Fitting an antibody to a helical face of glutaredoxin

How does an antibody grip a surface where oily side chains lie among acids and amides? It must cover the nonpolar patches while supplying partners for the polar groups it takes away from water. That is the problem posed by this largely helical site on a glutaredoxin from a Gammaproteobacteria bacterium. The structures here are computed, and every change in binding is a prediction rather than a measurement.

Target: MQTKFKVVVYGTKWCIYCIAARRLLKNKKIKYENIIVSNANKRKELELLSGGKTVPQIFINSKPIGGFDQLLSLEENGFLESMLEKS

Starting antibody Fv: VH: EVQLVESGGGLVQPGGSLRLSCAASGFPLKIRSMHWVRQAPGKGLEWVAYINPDYGLTSYADSVKGRFTISADTSKNTAYLQMNSLRAEDTAVYYCARLQFSPEEKKGGTYWGQGTLVTVSS VL: DIQMTQSPSSLSASVGDRVTITCRASQSIGNMLAWYQQKPGKAPKLLIYSADKLTSGVPSRFSGSRSGTDFTLTISSLQPEDFATYYCQQYFSTRLTFGQGTKVEIK

Antibody residues are marked VH or VL and numbered sequentially along each chain; unmarked residues belong to the target. Each step mutates the reference, the best design so far.

What do VH L57I and VH F101L do? VH L57, in CDR-H2, rests against Y17 and F68. VH F101, in CDR-H3, lies against N77 and hydrogen-bonds to it through the backbone.

Result: The pair outperforms the start in silico and becomes the reference. Isoleucine keeps the aromatic neighbours, and leucine keeps the backbone bond but not the packing. VL T94 gains a backbone bond to D69, and VH K107 no longer sits near the like-charged K28. These indirect shifts may explain the gain.

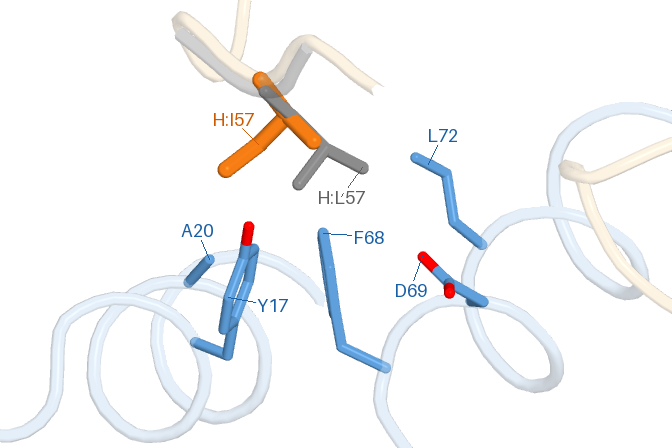
VH L57I near target Y17 and F68, with the old side chain gray, the new one orange and target residues blue. Only one of the repeated predictions is pictured each time, with dashes for its possible hydrogen bonds; some don't hold up in repeat predictions, and the text doesn't count them.

How about VH L99G with VL R95K? VH L99 only grazes N77, and VL R95 only grazes D69.

Result: Computed binding goes down sharply. Glycine has no steady contact, and lysine still brushes D69. The contacts do not explain so large a drop; perhaps the old side chains support the loops.

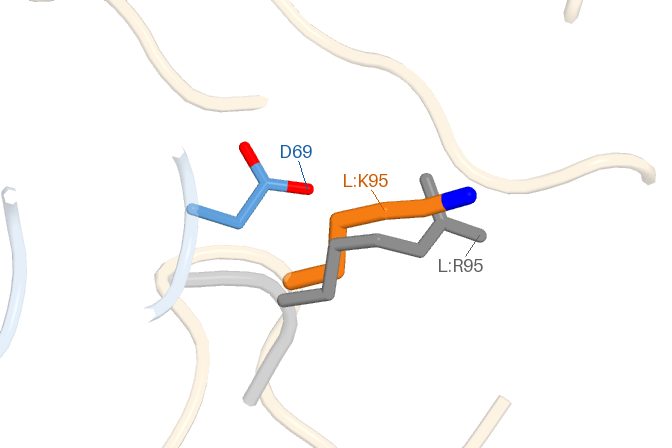
VL R95K beside target D69.

What happens with VH N52W and VL Y91L? VH N52 touches L72 and hydrogen-bonds to E76. VL Y91, in CDR-L3, packs against N77 and makes a backbone bond to S73.

Result: The predicted effect is strongly negative, and the complex cannot be modelled reliably. Tryptophan may crowd the space beside E76, or leucine may be a poor substitute for the ring.

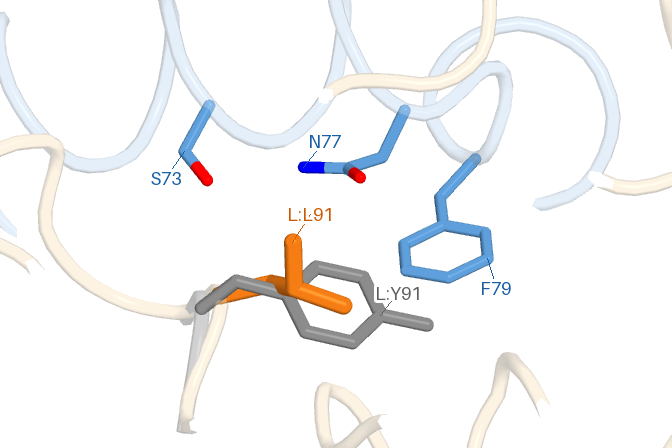
VL Y91L with target S73, N77 and F79.

Next, what of VH Q100K and VL M32F? VH Q100 lies against E76, while VL M32, in CDR-L1, touches S73, L74 and F79.

Result: This variant is a poorer predicted binder. Lysine only skims E76 and N77, forming no salt bridge. Phenylalanine retains L74 and F79 but loses S73, possibly because a rigid ring fits badly here.

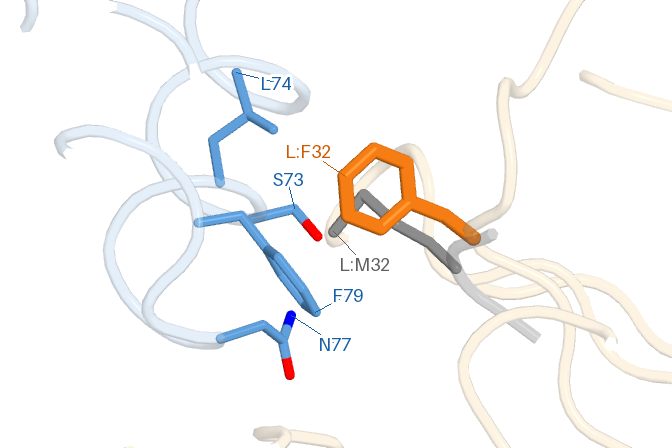
VL M32F facing target S73, L74 and F79.

How do VL Y91P and VL T94S fare? VL Y91 meets S73 and N77. VL T94 hydrogen-bonds to D69 through both backbone and side chain, and packs against L72 and S73.

Result: The pair underperforms badly in silico. Hydrogen bonds to S73 and D69 persist, but both positions lose their packing, and VH Y50 leaves L72. Polar contacts alone seem insufficient for this loop.

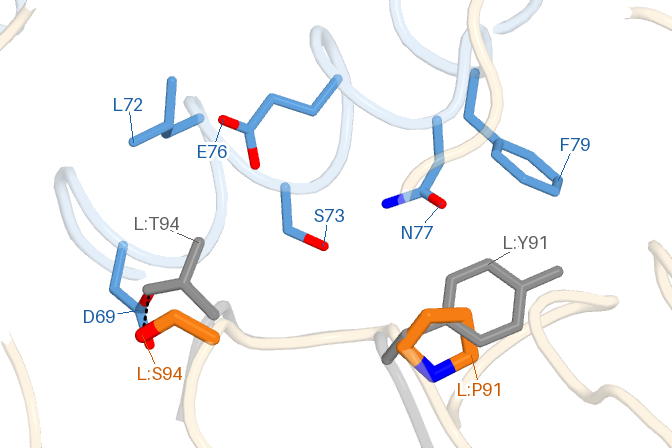
VL T94S and VL Y91P near target D69, L72, S73 and N77.

What follows from VH I57Y and VL T94V? VH I57 touches Y17 and F68, and VL T94 still bonds to D69 while resting on L72 and S73.

Result: Computed binding goes up, making this the reference. Tyrosine keeps the old contacts, reaches L72 and D69, and hydrogen-bonds to the latter. Valine, shaped like threonine but without a hydroxyl, keeps the backbone bond and packs against D69, L72 and S73. Plausibly, D69 trades one hydroxyl partner for another while L72 is better covered.

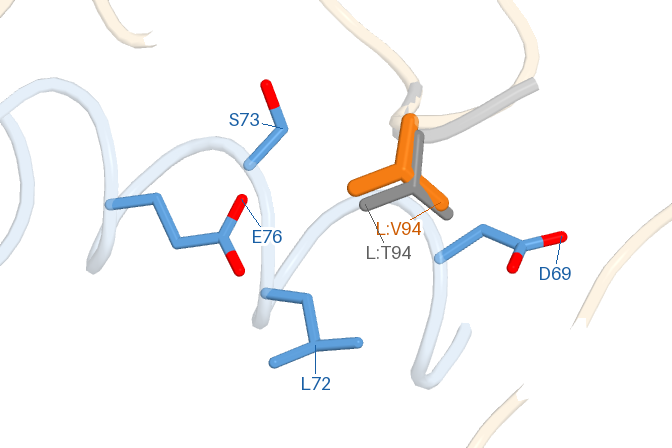
VL T94V beside target D69, L72 and S73.

What about VL G30I with VL M32A? VL G30 has no lasting contact, whereas VL M32 spans S73, L74 and F79.

Result: The predicted effect is positive, and both mutations join the reference. VL I30, VL N31 and VL A32 all meet F79, VL F92 reaches L74, and VL S93 reaches Q70. VH D54 loses a backbone bond to R23, and VH S102 leaves N77. Alanine may let the light chain settle closer as isoleucine adds nonpolar surface, which would fit the earlier setback with phenylalanine.

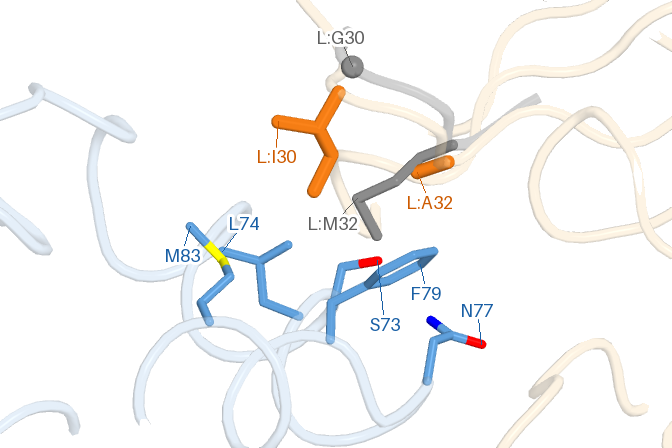
VL M32A and VL G30I near target S73, L74 and F79.

How does the design respond to VH Y55A and VL S93A? VH Y55 covers L24, F68 and L72, and VL S93 touches Q70.

Result: Computed binding holds about level, so the reference stays. VH A55 hardly reaches F68, VL A93 keeps Q70, and VL V94 adds a backbone bond to D69. The tyrosine may contribute less than its contacts suggest.

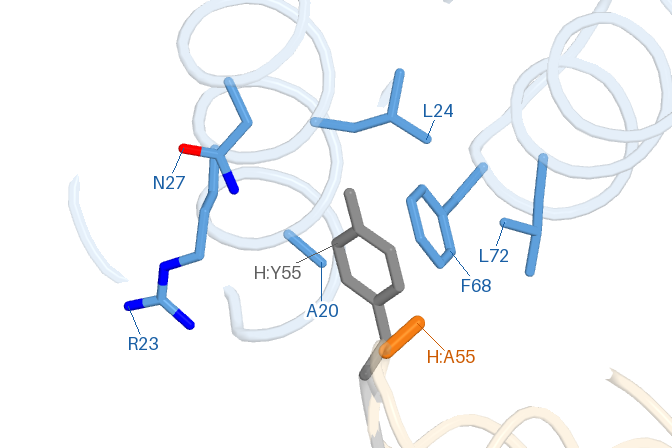
VH Y55A opposite target L24, F68 and L72.

What comes of VH P103R and VL S93P? VH P103 brushes N77 and G78, while VL S93 sits against Q70.

Result: The variant underperforms in silico. Arginine forms a salt bridge with E81, proline keeps Q70, and backbone bonds appear elsewhere, but VH Y57 loses its bond to D69. An exposed salt bridge may be worth little, and moving prolines may disturb the loops.

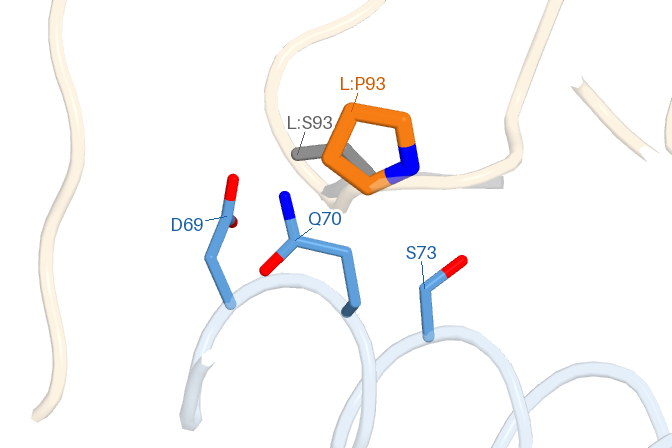
VL S93P near target D69, Q70 and S73.

What do VH Q100N and VL T55A bring? VH Q100 rests on E76; VL T55, in CDR-L2, has no steady target contact.

Result: The predicted effect is neutral, and neither is kept. Asparagine hydrogen-bonds to the E76 backbone, VH S102 regains N77, and alanine stays clear of the target. The new bond may merely replace the old packing.

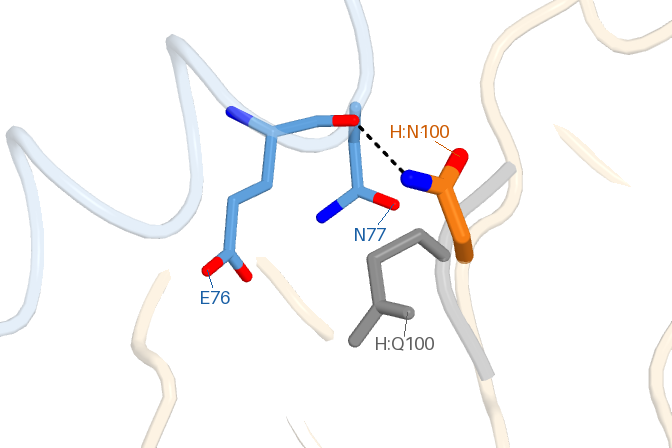
VH Q100N beside target E76 and N77.

And VH Y50V with VH Q100R? VH Y50 packs against L72 and E76 and hydrogen-bonds to E76, which VH Q100 also touches.

Result: This is neither a better nor a poorer predicted binder. Valine loses contact, but arginine bonds to the E76 backbone, and new backbone bonds link VH S33 to E76 and VH D54 to R23. These may offset the missing tyrosine.

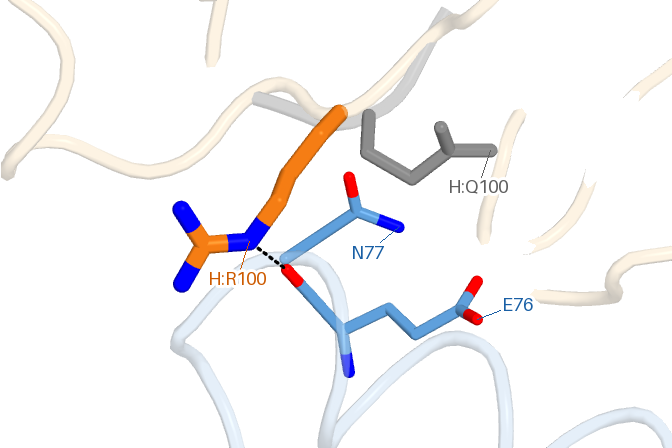
VH Q100R beside target E76 and N77.

What is the effect of VH S33T and VH Y55V? VH S33, in CDR-H1, hydrogen-bonds to E76, and VH Y55 lies over L24, F68 and L72.

Result: In silico, the pair roughly matches the reference. Threonine packs against E76 instead of bonding, VH N52 loses its bond there too, and VH Q100 gains one to the E76 backbone. Valine only skims F68 and L72. E76 apparently tolerates some reshuffling of partners.

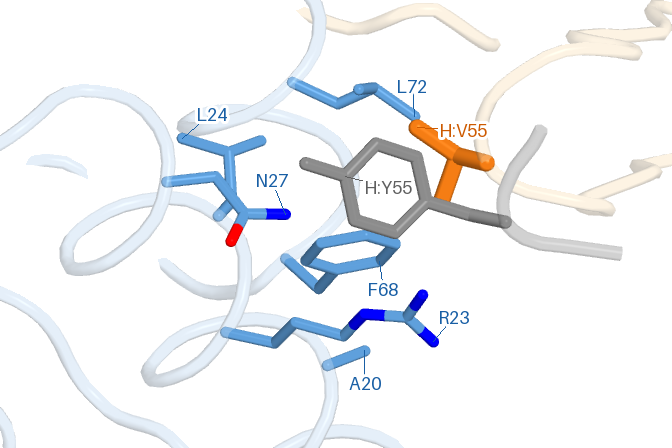
VH Y55V opposite target L24, F68 and L72.

What happens with VL D52S and VL T55A? Neither CDR-L2 residue touches the target steadily.

Result: Computed binding scarcely moves. The replacements make no steady contact either, the likely reason, although VL N31 slips off F79 and VH D54 regains its backbone bond to R23.

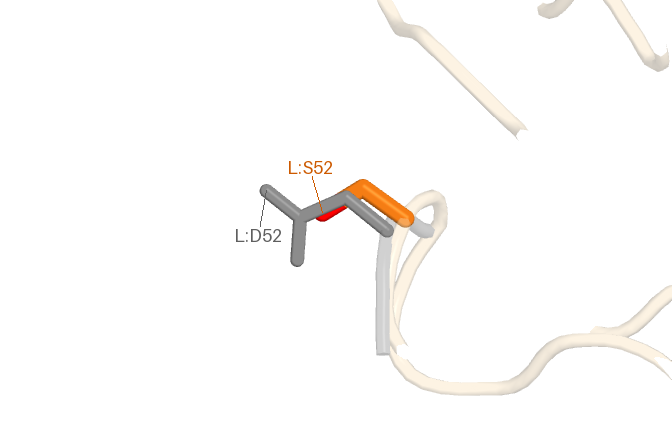
VL D52S, with no target residue close enough to draw.

How do VH Y50H and VL F92S behave? VH Y50 engages L72 and E76, and VL F92 packs against I65, Q70 and L74.

Result: The predicted effect is negative. Histidine keeps the E76 bond without the packing, and serine only brushes D69, Q70 and S73. VL I30 and VL N31 leave F79, and VH Y55 leaves F68. Since valine was tolerated at VH 50, losing the phenylalanine is the likelier cause, though it is not tested alone.

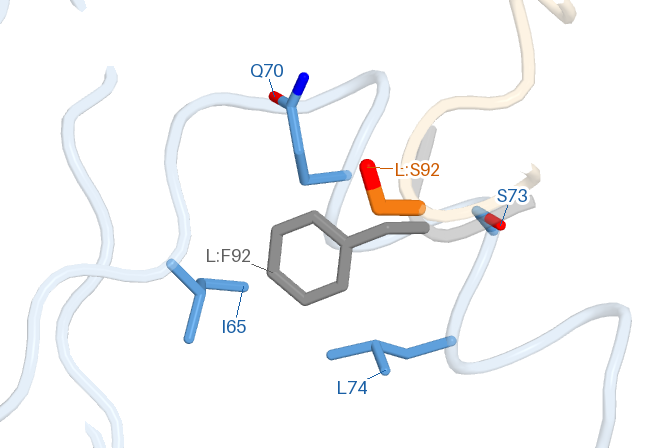
VL F92S near target I65, Q70 and L74.

What of VH Y55R and VH L101P? VH Y55 contacts L24, F68 and L72, and VH L101 makes a backbone bond to N77.

Result: Computed binding is essentially unchanged. Arginine still lies against L24 and L72, while proline loses the bond to N77. VH Q100 shifts from E76 to N77, and VL S93 hydrogen-bonds to Q70, perhaps compensating.

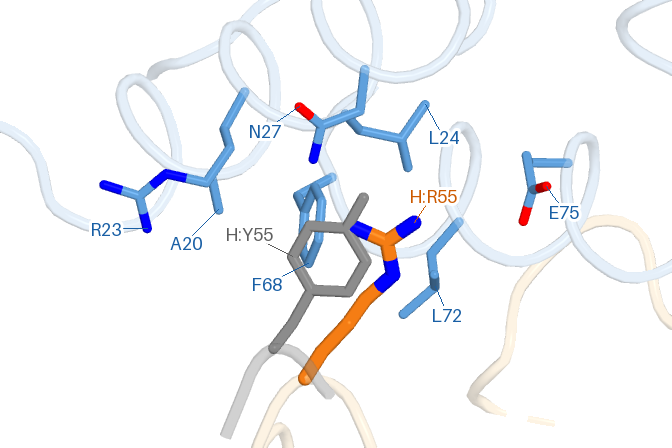
VH Y55R opposite target L24, F68 and L72.

The best design overall is therefore the reference set by VL G30I and VL M32A, which also carries VH L57Y, VH F101L and VL T94V. It is a far better predicted binder than the start, with a confidently modelled interface.

Final design: VH: EVQLVESGGGLVQPGGSLRLSCAASGFPLKIRSMHWVRQAPGKGLEWVAYINPDYGYTSYADSVKGRFTISADTSKNTAYLQMNSLRAEDTAVYYCARLQLSPEEKKGGTYWGQGTLVTVSS VL: DIQMTQSPSSLSASVGDRVTITCRASQSIINALAWYQQKPGKAPKLLIYSADKLTSGVPSRFSGSRSGTDFTLTISSLQPEDFATYYCQQYFSVRLTFGQGTKVEIK

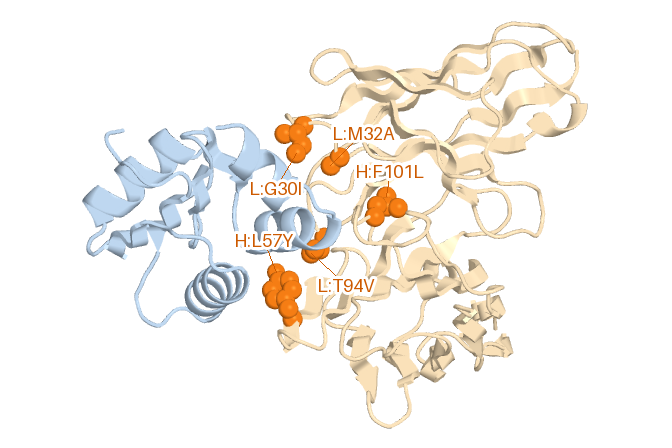
The final complex, with the target pale blue, the antibody pale orange and side chains that differ from the start as orange spheres.

What does this target want? Because mutations come in pairs, individual roles remain inferences. The predictions favor close packing along the target stretch from F68 to F79. That means tyrosine at VH 57 to cover Y17, F68 and L72 and bond to D69, valine at VL 94 against L72 and S73, and isoleucine at VL 30 with a small residue at VL 32 around F79. They also favor keeping the rings of VL Y91, against N77 and F79, and VL F92, against I65, Q70 and L74.

E76 is served by hydrogen-bond donors at VH 33, VH 50 and VH 52, with some room for exchange. VH 55 and the tested CDR-L2 positions appear permissive, and added positive charge in CDR-H3 brings no predicted gain. The predictions argue against bulky rings at VH 52 or VL 32, shrinking the CDR-L3 side chains that pack, and assuming that lightly touching residues such as VH L99 and VL R95 are free to change.